# Side-chain swaps in a minibinder against a bacterial DUF374 domain-containing protein

Target: MMTERQWQWVGLLGSWIIRLIFSTARIRCEGPPLERLRMLNRRGQFIAAIWHSRILIFSHLYRGWKASILVSRSDDGEIIARILQRQGFETVRGSTNKGGRQALALLIRKIREGGSAVMIPDGPQGPRCRVQPGIILLAQKTGVPIYPMSYSARHAKIFSSWDRFMLPRPFTECCVVYGDPIRVPADADENVRADYRRRLEDALCAITLKADRYFGRVTDGCHD

Starting binder: MDREERRRRFRYNLEIIELFAREIAKLIEELDDNDDDRIFREFLKAAYEILEEFIKAFRRYLKQ

Backbone model:
Amino acid sequence: MMTERQWQWVGLLGSWIIRLIFSTARIRCEGPPLERLRMLNRRGQFIAAIWHSRILIFSHLYRGWKASILVSRSDDGEIIARILQRQGFETVRGSTNKGGRQALALLIRKIREGGSAVMIPDGPQGPRCRVQPGIILLAQKTGVPIYPMSYSARHAKIFSSWDRFMLPRPFTECCVVYGDPIRVPADADENVRADYRRRLEDALCAITLKADRYFGRVTDGCHD
Amino acid sequence: MDREERRRRFRYNLEIIELFAREIAKLIEELDDNDDDRIFREFLKAAYEILEEFIKAFRRYLKQ
């Protein structure tokens, strides 16, 4: 398997490439002004919700935030963890999908200690653009709002992977779109939670479409 | 910053990017085509492709 030296290379090189991409990019932000300012200044506690395909720019924009993010224990997850750690995030390693209760409990604890979290609601295995229930439960149990966010780029490579991962090209323009915060009621039953899951899914799809349309991108859309 | 200073910075950064691209290419050639190194080799290949995109973009700018 990979050596520790190889893992260190992954973290160093990956974080450096992310810095190259976004230091040469022109980045525009859209969305409610107060929410943009709160997010950019990291004021208060929140759960950032980001599609797996659209995470890359936020690893750069929120360097040093020290938010907690759940990453699978796979080798692909280790690549992500090594890069995110150099970006200043706190990675929480766990069995996604199968050990989710333990991973969710750890995220709840981190938020209760005063932190924030990043959740990738359609990861790690999709299906693409479908919100899994864990983020709704996290928000319900902590009382912390979910902030949907997405972005697009004028020129990007779109991988043919299950998630259609977006990799901006050098010197491109990027558009970041923030949505309105979503608060899940503490007393929500299963039906109410299902409604909030759908609301978050619709919000994420809408802001992703808005970002793509800023550059005239035609996507198959997460919604419909 | 004036145009000549910007061009000097691009040329300097281009040299750094070219150095890393050469070192990554060497590392890819040193890795065996086996399952133990597959993930790392694929990561390095992706990184190399990205750096080549930067090299092309910087060279295009400097030719103008």
């Amino acid at each position: 398997m990979m050596t520790e030296r190889q893992w260190q290379w992954v973290g160093l090189l990956g974080s450096w490439i992310i810095r190259l991409i976004f230091s040469t990019a022109r980045i525009r932000c859209e969305g409610p002004p107060l929410e943009r300012l709160r997010m950019l200044n990291r004021r208060g506690q929140f759960i950032a919700a980001i599609w797996h395909s659209r995470i890359l720019i936020f690893s750069h924009l929120y360097r040093g935030w020290k938010a907690s993010i759940l990453v699978s224990r796979s080798d692909d997850g280790e690549i992500i963890a090594r890069i995110l750690q150099r970006q200043g995030f706190e990675t929480v390693r766990g069995s996604t999908n199968k050990g989710g209760r333990q991973a969710l409990a750890l995220l709840i604890r981190k938020i209760r200690e005063g932190g924030s979290a990043v959740m990738i609601p359609d990861g790690p295995q999709g299906p693409r653009c479908r919100v899994q229930p864990g983020i709704i439960l996290l928000a319900q149990k902590t009382g912390v709002p979910i902030y949907p966010m997405s972005y697009s780029a004028r020129h990007a490579k779109i991988f043919s992977s299950w998630d259609r991962f977006m990799l901006p090209r050098p010197f491109t323009e990027c558009c970041v779109v923030y949505g309105d915060p979503i608060r899940v009621p503490a007393d929500a039953d299963e039906n109410v939670r299902a409604d909030y899951r759908r609301r978050l899914e619709d919000a994420l799809c809408a802001i992703t479409l808005k970002a793509d349309r800023y550059f005239g991108r035609v996507t198959d859309g997460c919604h419909d | 910053m004036d145009r000549e200073e910007r061009r000097r910075r691009f040329r300097y950064n281009l040299e750094i990017i070219e150095l890393f691209a050469r070192e990554i290419a060497k590392l890819i050639e040193e890795l065996d085509d086996n399952d133990d190194d597959r993930i790392f080799r694929e990561f390095l290949k992706a990184a190399y492709e990205i750096l080549e995109e930067f090299i092309k973009a910087f060279r295009r700018y400097l030719k103008q």

All structures and binding effects here, however plausible, are computed rather than measured.

## Mutant 1

Q: Categorise F10Y with F54I: predicted to enhance affinity, reduce it, or neither?

A: Strongly affinity-enhancing in the model, making this the current lead. On binder helix 1, Tyr10 keeps phenylalanine's contact with target Phe171 and adds Thr24. On helix 2, the smaller Ile54 retains target Leu20 and Pro170 but releases Ile21 and Thr24. The pair may share this hydrophobic patch better, though neither swap can be credited alone.

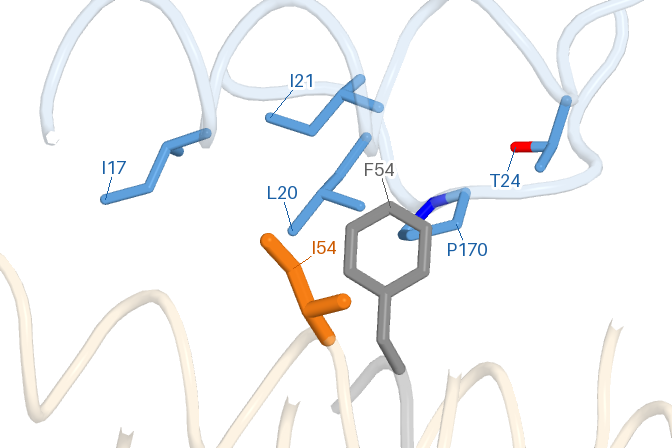
F54I near target Leu20, Ile21, Thr24 and Pro170, with the old side chain gray, the new orange and target residues blue. Here and below, any dashes link polar atoms that lie close in one sampled model; only those that persist from model to model count as bonds in the text.

## Mutant 2

Q: Hypothetically, would I17V make the current lead worse at binding or better?

A: Worse, by prediction. Both side chains reach from helix 1 to target Trp16 and Leu20, so the contacts leave the loss unexplained.

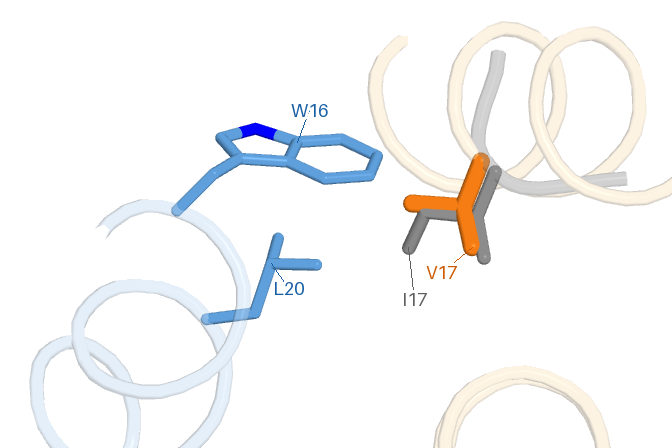
I17V beside target Trp16 and Leu20.

## Mutant 3

Q: Is predicted binding preserved, improved or reduced following D37K?

A: Sharply reduced. Aspartate and lysine both merely graze target Gln6 from helix 2. Charge reversal could matter, but no contact shows how.

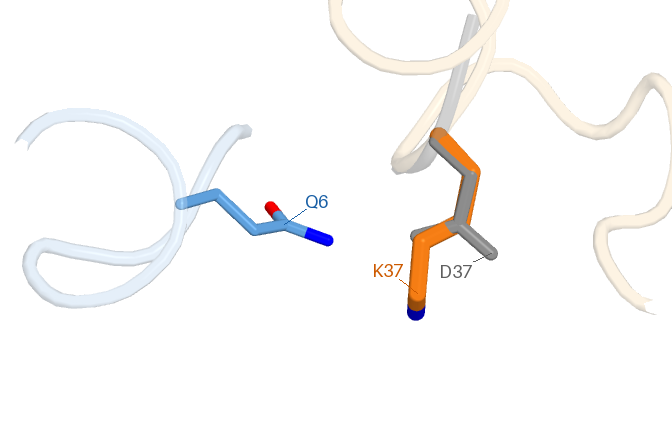
D37K near target Gln6.

## Mutant 4

Q: How would you categorise the predicted affinity effect of D37S with F43L?

A: Strongly affinity-reducing. In the current lead, Asp37 brushes target Gln6, while Phe43, also on helix 2, rests against target Val10, Leu13 and Ile79. The mutant cannot be placed reliably, so its contacts and each swap's share are unknown.

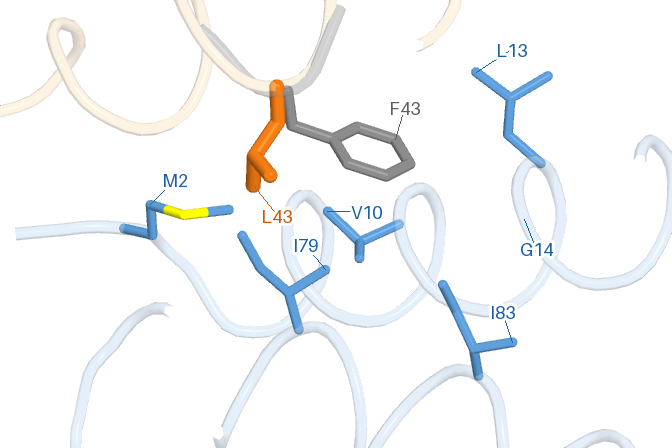
F43L, overlaid on the earlier design's pose, near target Val10, Leu13 and Ile79.

## Mutant 5

Q: Would R60K be expected to make binding worse or better?

A: Neither, so the current lead stays. Arg60 on helix 2 sits near the like-charged target Arg169, while lysine finds no lasting partner. Any repulsion there seems to cost little.

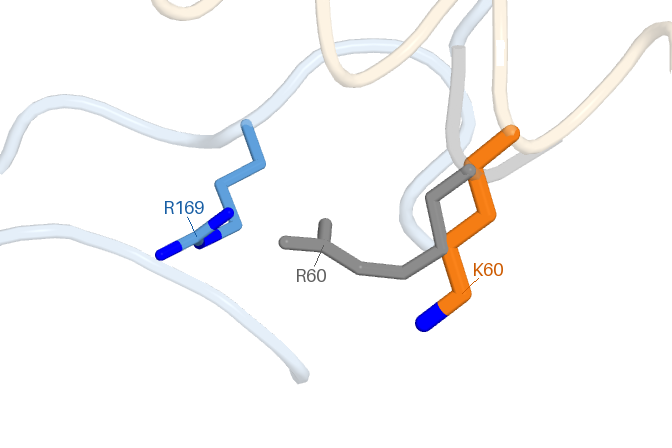
R60K near target Arg169.

## Mutant 6

Q: Does modelled binding hold, improve or decline following I39N with R60Q?

A: It declines. Ile39 on helix 2 lies against target Met2 and Asp75; asparagine keeps Met2 and hydrogen-bonds to Asp75. Binder Gln60 replaces a like-charge encounter with a hydrogen bond to target Arg169. These bonds may not repay the lost hydrophobic surface, but the swaps are not separated.

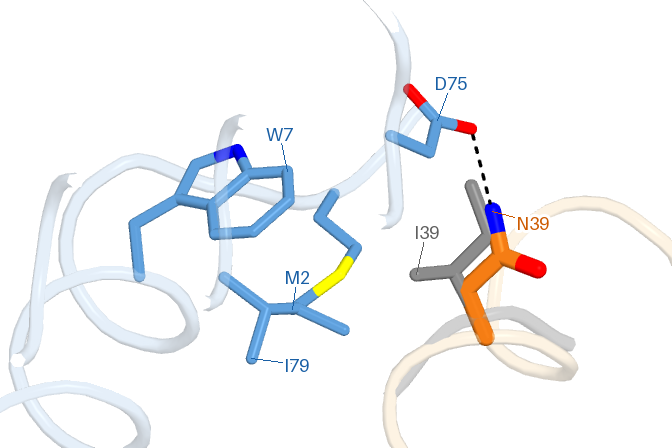
I39N near target Met2, Asp75 and Ile79.

## Mutant 7

Q: Categorise F43L alone by its predicted effect on affinity.

A: Strongly affinity-reducing. Leucine keeps target Ile79 and picks up Met2, but loses the ring's contacts with Val10 and Leu13. This hydrophobic site apparently needs phenylalanine's reach, and the swap could by itself account for mutant 4.

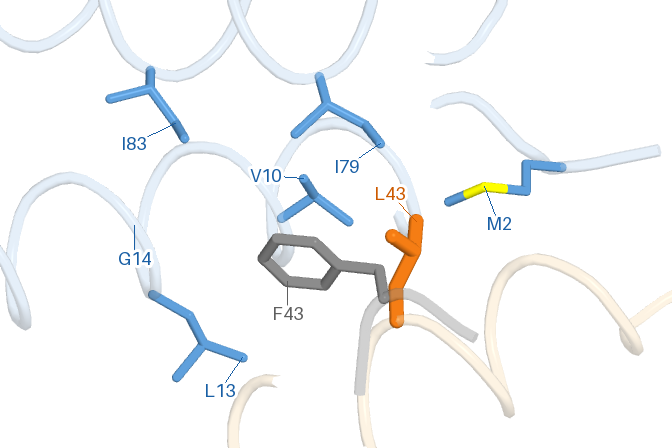
F43L among target Met2, Val10, Leu13 and Ile79.

## Mutant 8

Q: Hypothetically, would F58Y weaken or strengthen binding?

A: Strengthen it, by prediction, and this becomes the current lead. Near the end of helix 2, the ring stays against target Pro170 and Phe171, while the added hydroxyl hydrogen-bonds to the backbone of target Leu20. Gaining a bond without sacrificing packing probably explains the improvement.

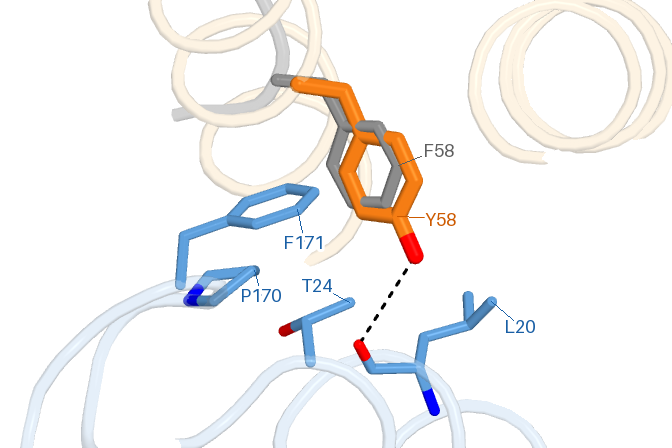
F58Y near target Leu20, Pro170 and Phe171.

## Mutant 9

Q: Is predicted binding preserved, improved or reduced following Y58T with Y61W?

A: Preserved, and the current lead stays. Binder Thr58 keeps target Phe171 but loses Pro170 and the backbone bond; Trp61 meets Phe171 as tyrosine did. New contacts elsewhere, including a salt bridge from binder Glu53 to target Arg169, may compensate.

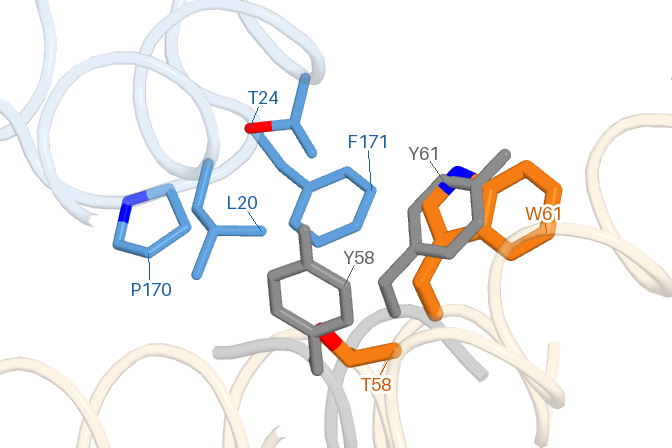
Y58T and Y61W near target Leu20, Pro170 and Phe171.

## Mutant 10

Q: Into which predicted category do A21L and D37M together fall?

A: Affinity-reducing. Position 21 on helix 1 has no consistent target contact with either side chain. Asp37 hydrogen-bonds to target Gln6 in the current lead, whereas methionine only leans against it. Losing that bond may hurt, though leucine's bulk could also disturb the binder's fold.

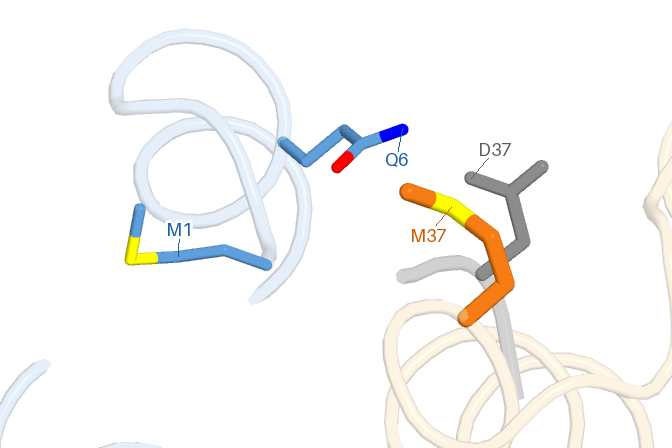
D37M near target Met1 and Gln6.

## Mutant 11

Q: Would I54K be expected to leave binding worse or better?

A: Much worse. Binder Ile54 nestles among target Leu20, Ile21 and Pro170 in the current lead. The mutant has no trustworthy pose, but burying a charge in such nonpolar surroundings is a likely cause.

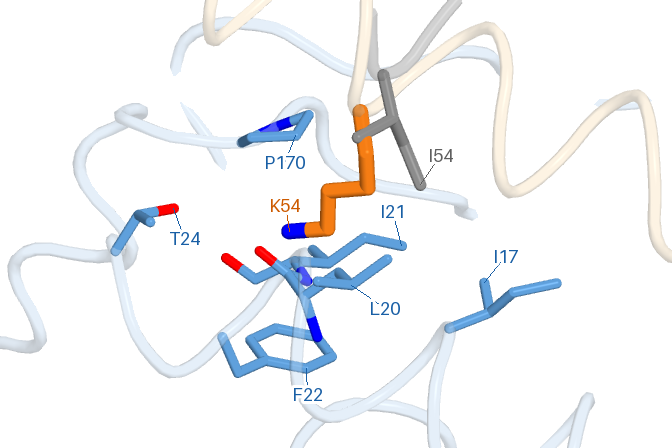
I54K, overlaid on the earlier design's pose, near target Leu20, Ile21 and Pro170.

## Mutant 12

Q: Does computed binding hold, rise or fall following A47E?

A: It falls. Ala47 on helix 2 touches target Leu13; glutamate meets target Ile17 instead, and binder Tyr58 loses its backbone bond. A longer, charged side chain probably fits this hydrophobic surface poorly.

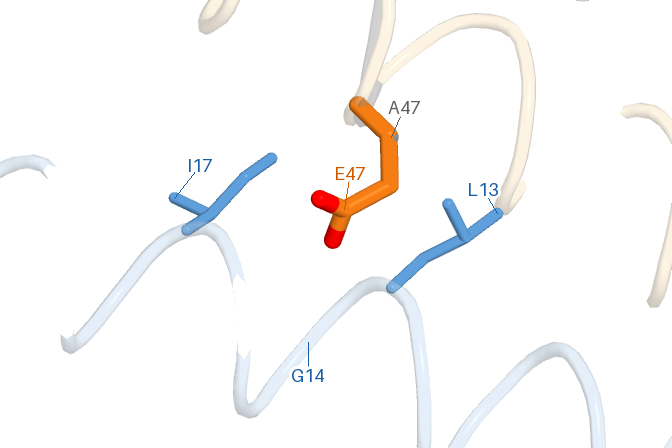
A47E near target Leu13, Gly14 and Ile17.

## Mutant 13

Q: Categorise F20L: is it predicted to enhance affinity, reduce it, or neither?

A: Affinity-reducing. Phe20 on helix 1 presses against target Trp16, while leucine only skims Trp16 and Leu13. Binder Leu51 also loses that tryptophan, and Tyr58 its backbone bond, suggesting the ring supports the surrounding fit.

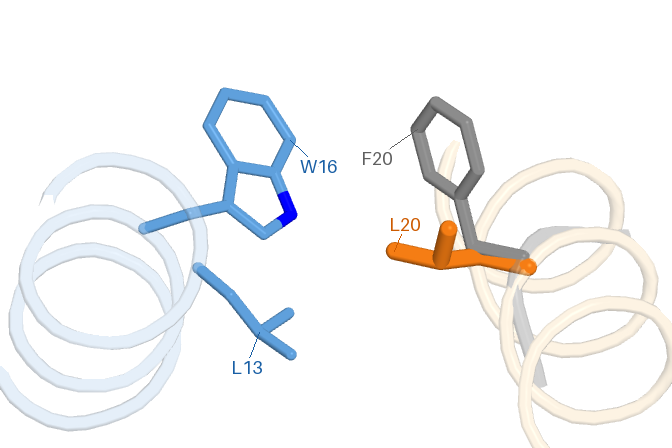
F20L beside target Leu13 and Trp16.

## Mutant 14

Q: Hypothetically, would I39H make binding worse or better?

A: Worse, in the model. Histidine keeps isoleucine's target partners, Met2 and Asp75, so the contacts offer no explanation. Alongside mutant 6, this suggests a preference for a nonpolar side chain.

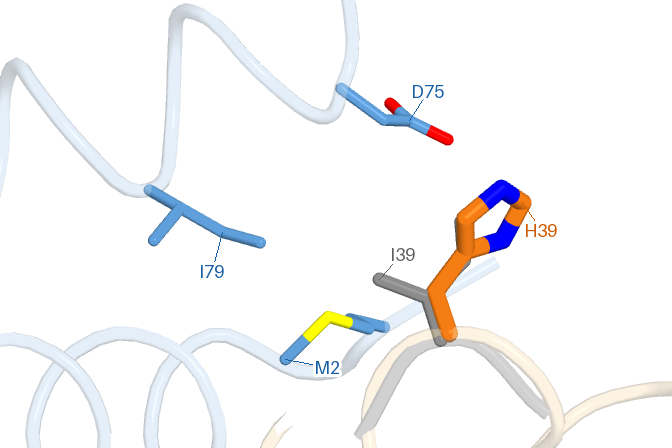
I39H near target Met2, Asp75 and Ile79.

## Mutant 15

Q: Is predicted binding preserved, improved or reduced following I17A?

A: Greatly improved, and this becomes the current lead. Alanine keeps target Leu20 but releases Trp16, which binder Ile16 now meets. Binder Asn13 gains contact with target Leu20 and a hydrogen bond to Ser23, while a few helix 2 contacts lapse. Helix 1 may settle differently once both branches of isoleucine are gone; valine, still branched, scores no such benefit.

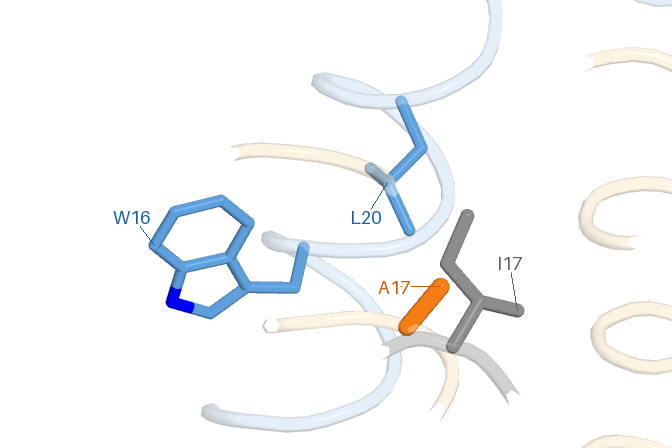
I17A beside target Trp16 and Leu20.

## Mutant 16

Q: How would you categorise A57N for predicted affinity?

A: Affinity-neutral, so the current lead stays. Ala57 on helix 2 touches target Pro170 and Phe171; asparagine keeps only Pro170. Binder Tyr58 regains Pro170 but loses a hydrogen bond to target Ser23, and these shifts may roughly cancel.

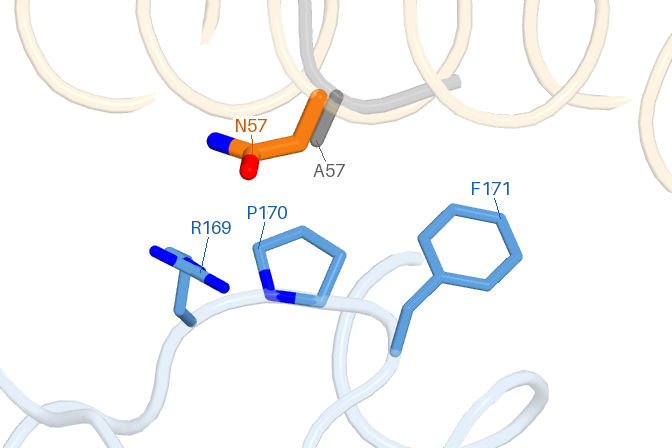
A57N near target Arg169, Pro170 and Phe171.

## What the target wants

The best design is mutant 15, carrying F10Y, I17A, F54I and F58Y. It has a confidently modelled interface and is predicted to bind far better than the starting binder.

Final binder: MDREERRRRYRYNLEIAELFAREIAKLIEELDDNDDDRIFREFLKAAYEILEEIIKAYRRYLKQ

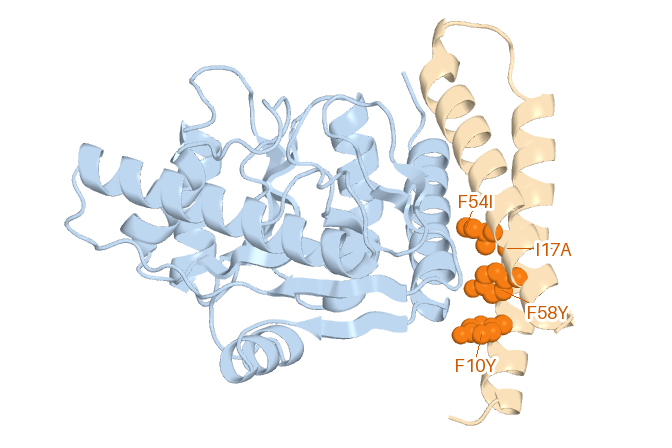
The final complex, target pale blue and binder pale orange, with side chains that differ from the start as orange spheres.

The predictions favor a largely hydrophobic face. Binder Phe20 covers target Trp9, Leu12, Leu13 and Trp16, and binder Phe43 covers Val10, Leu13 and Ile79; both do better as phenylalanine than leucine. Binder Phe40, never swapped, adds packing around target Trp9 and Val10.

Around target Leu20 and the Pro170–Phe171 loop, the predictions favor isoleucine at binder position 54 together with tyrosine at 10, and a hydrogen-bonding tyrosine over phenylalanine at 58. Elsewhere on the binder they favor alanine at 17 and 47, isoleucine at 39 and aspartate at 37, while 57 and 60 tolerate the single swaps tried.

The changes to avoid, by these predictions, are charges at binder positions 47 and 54, lysine at 37, polar replacements at 39, valine at 17, and loss of the rings at 20 and 43.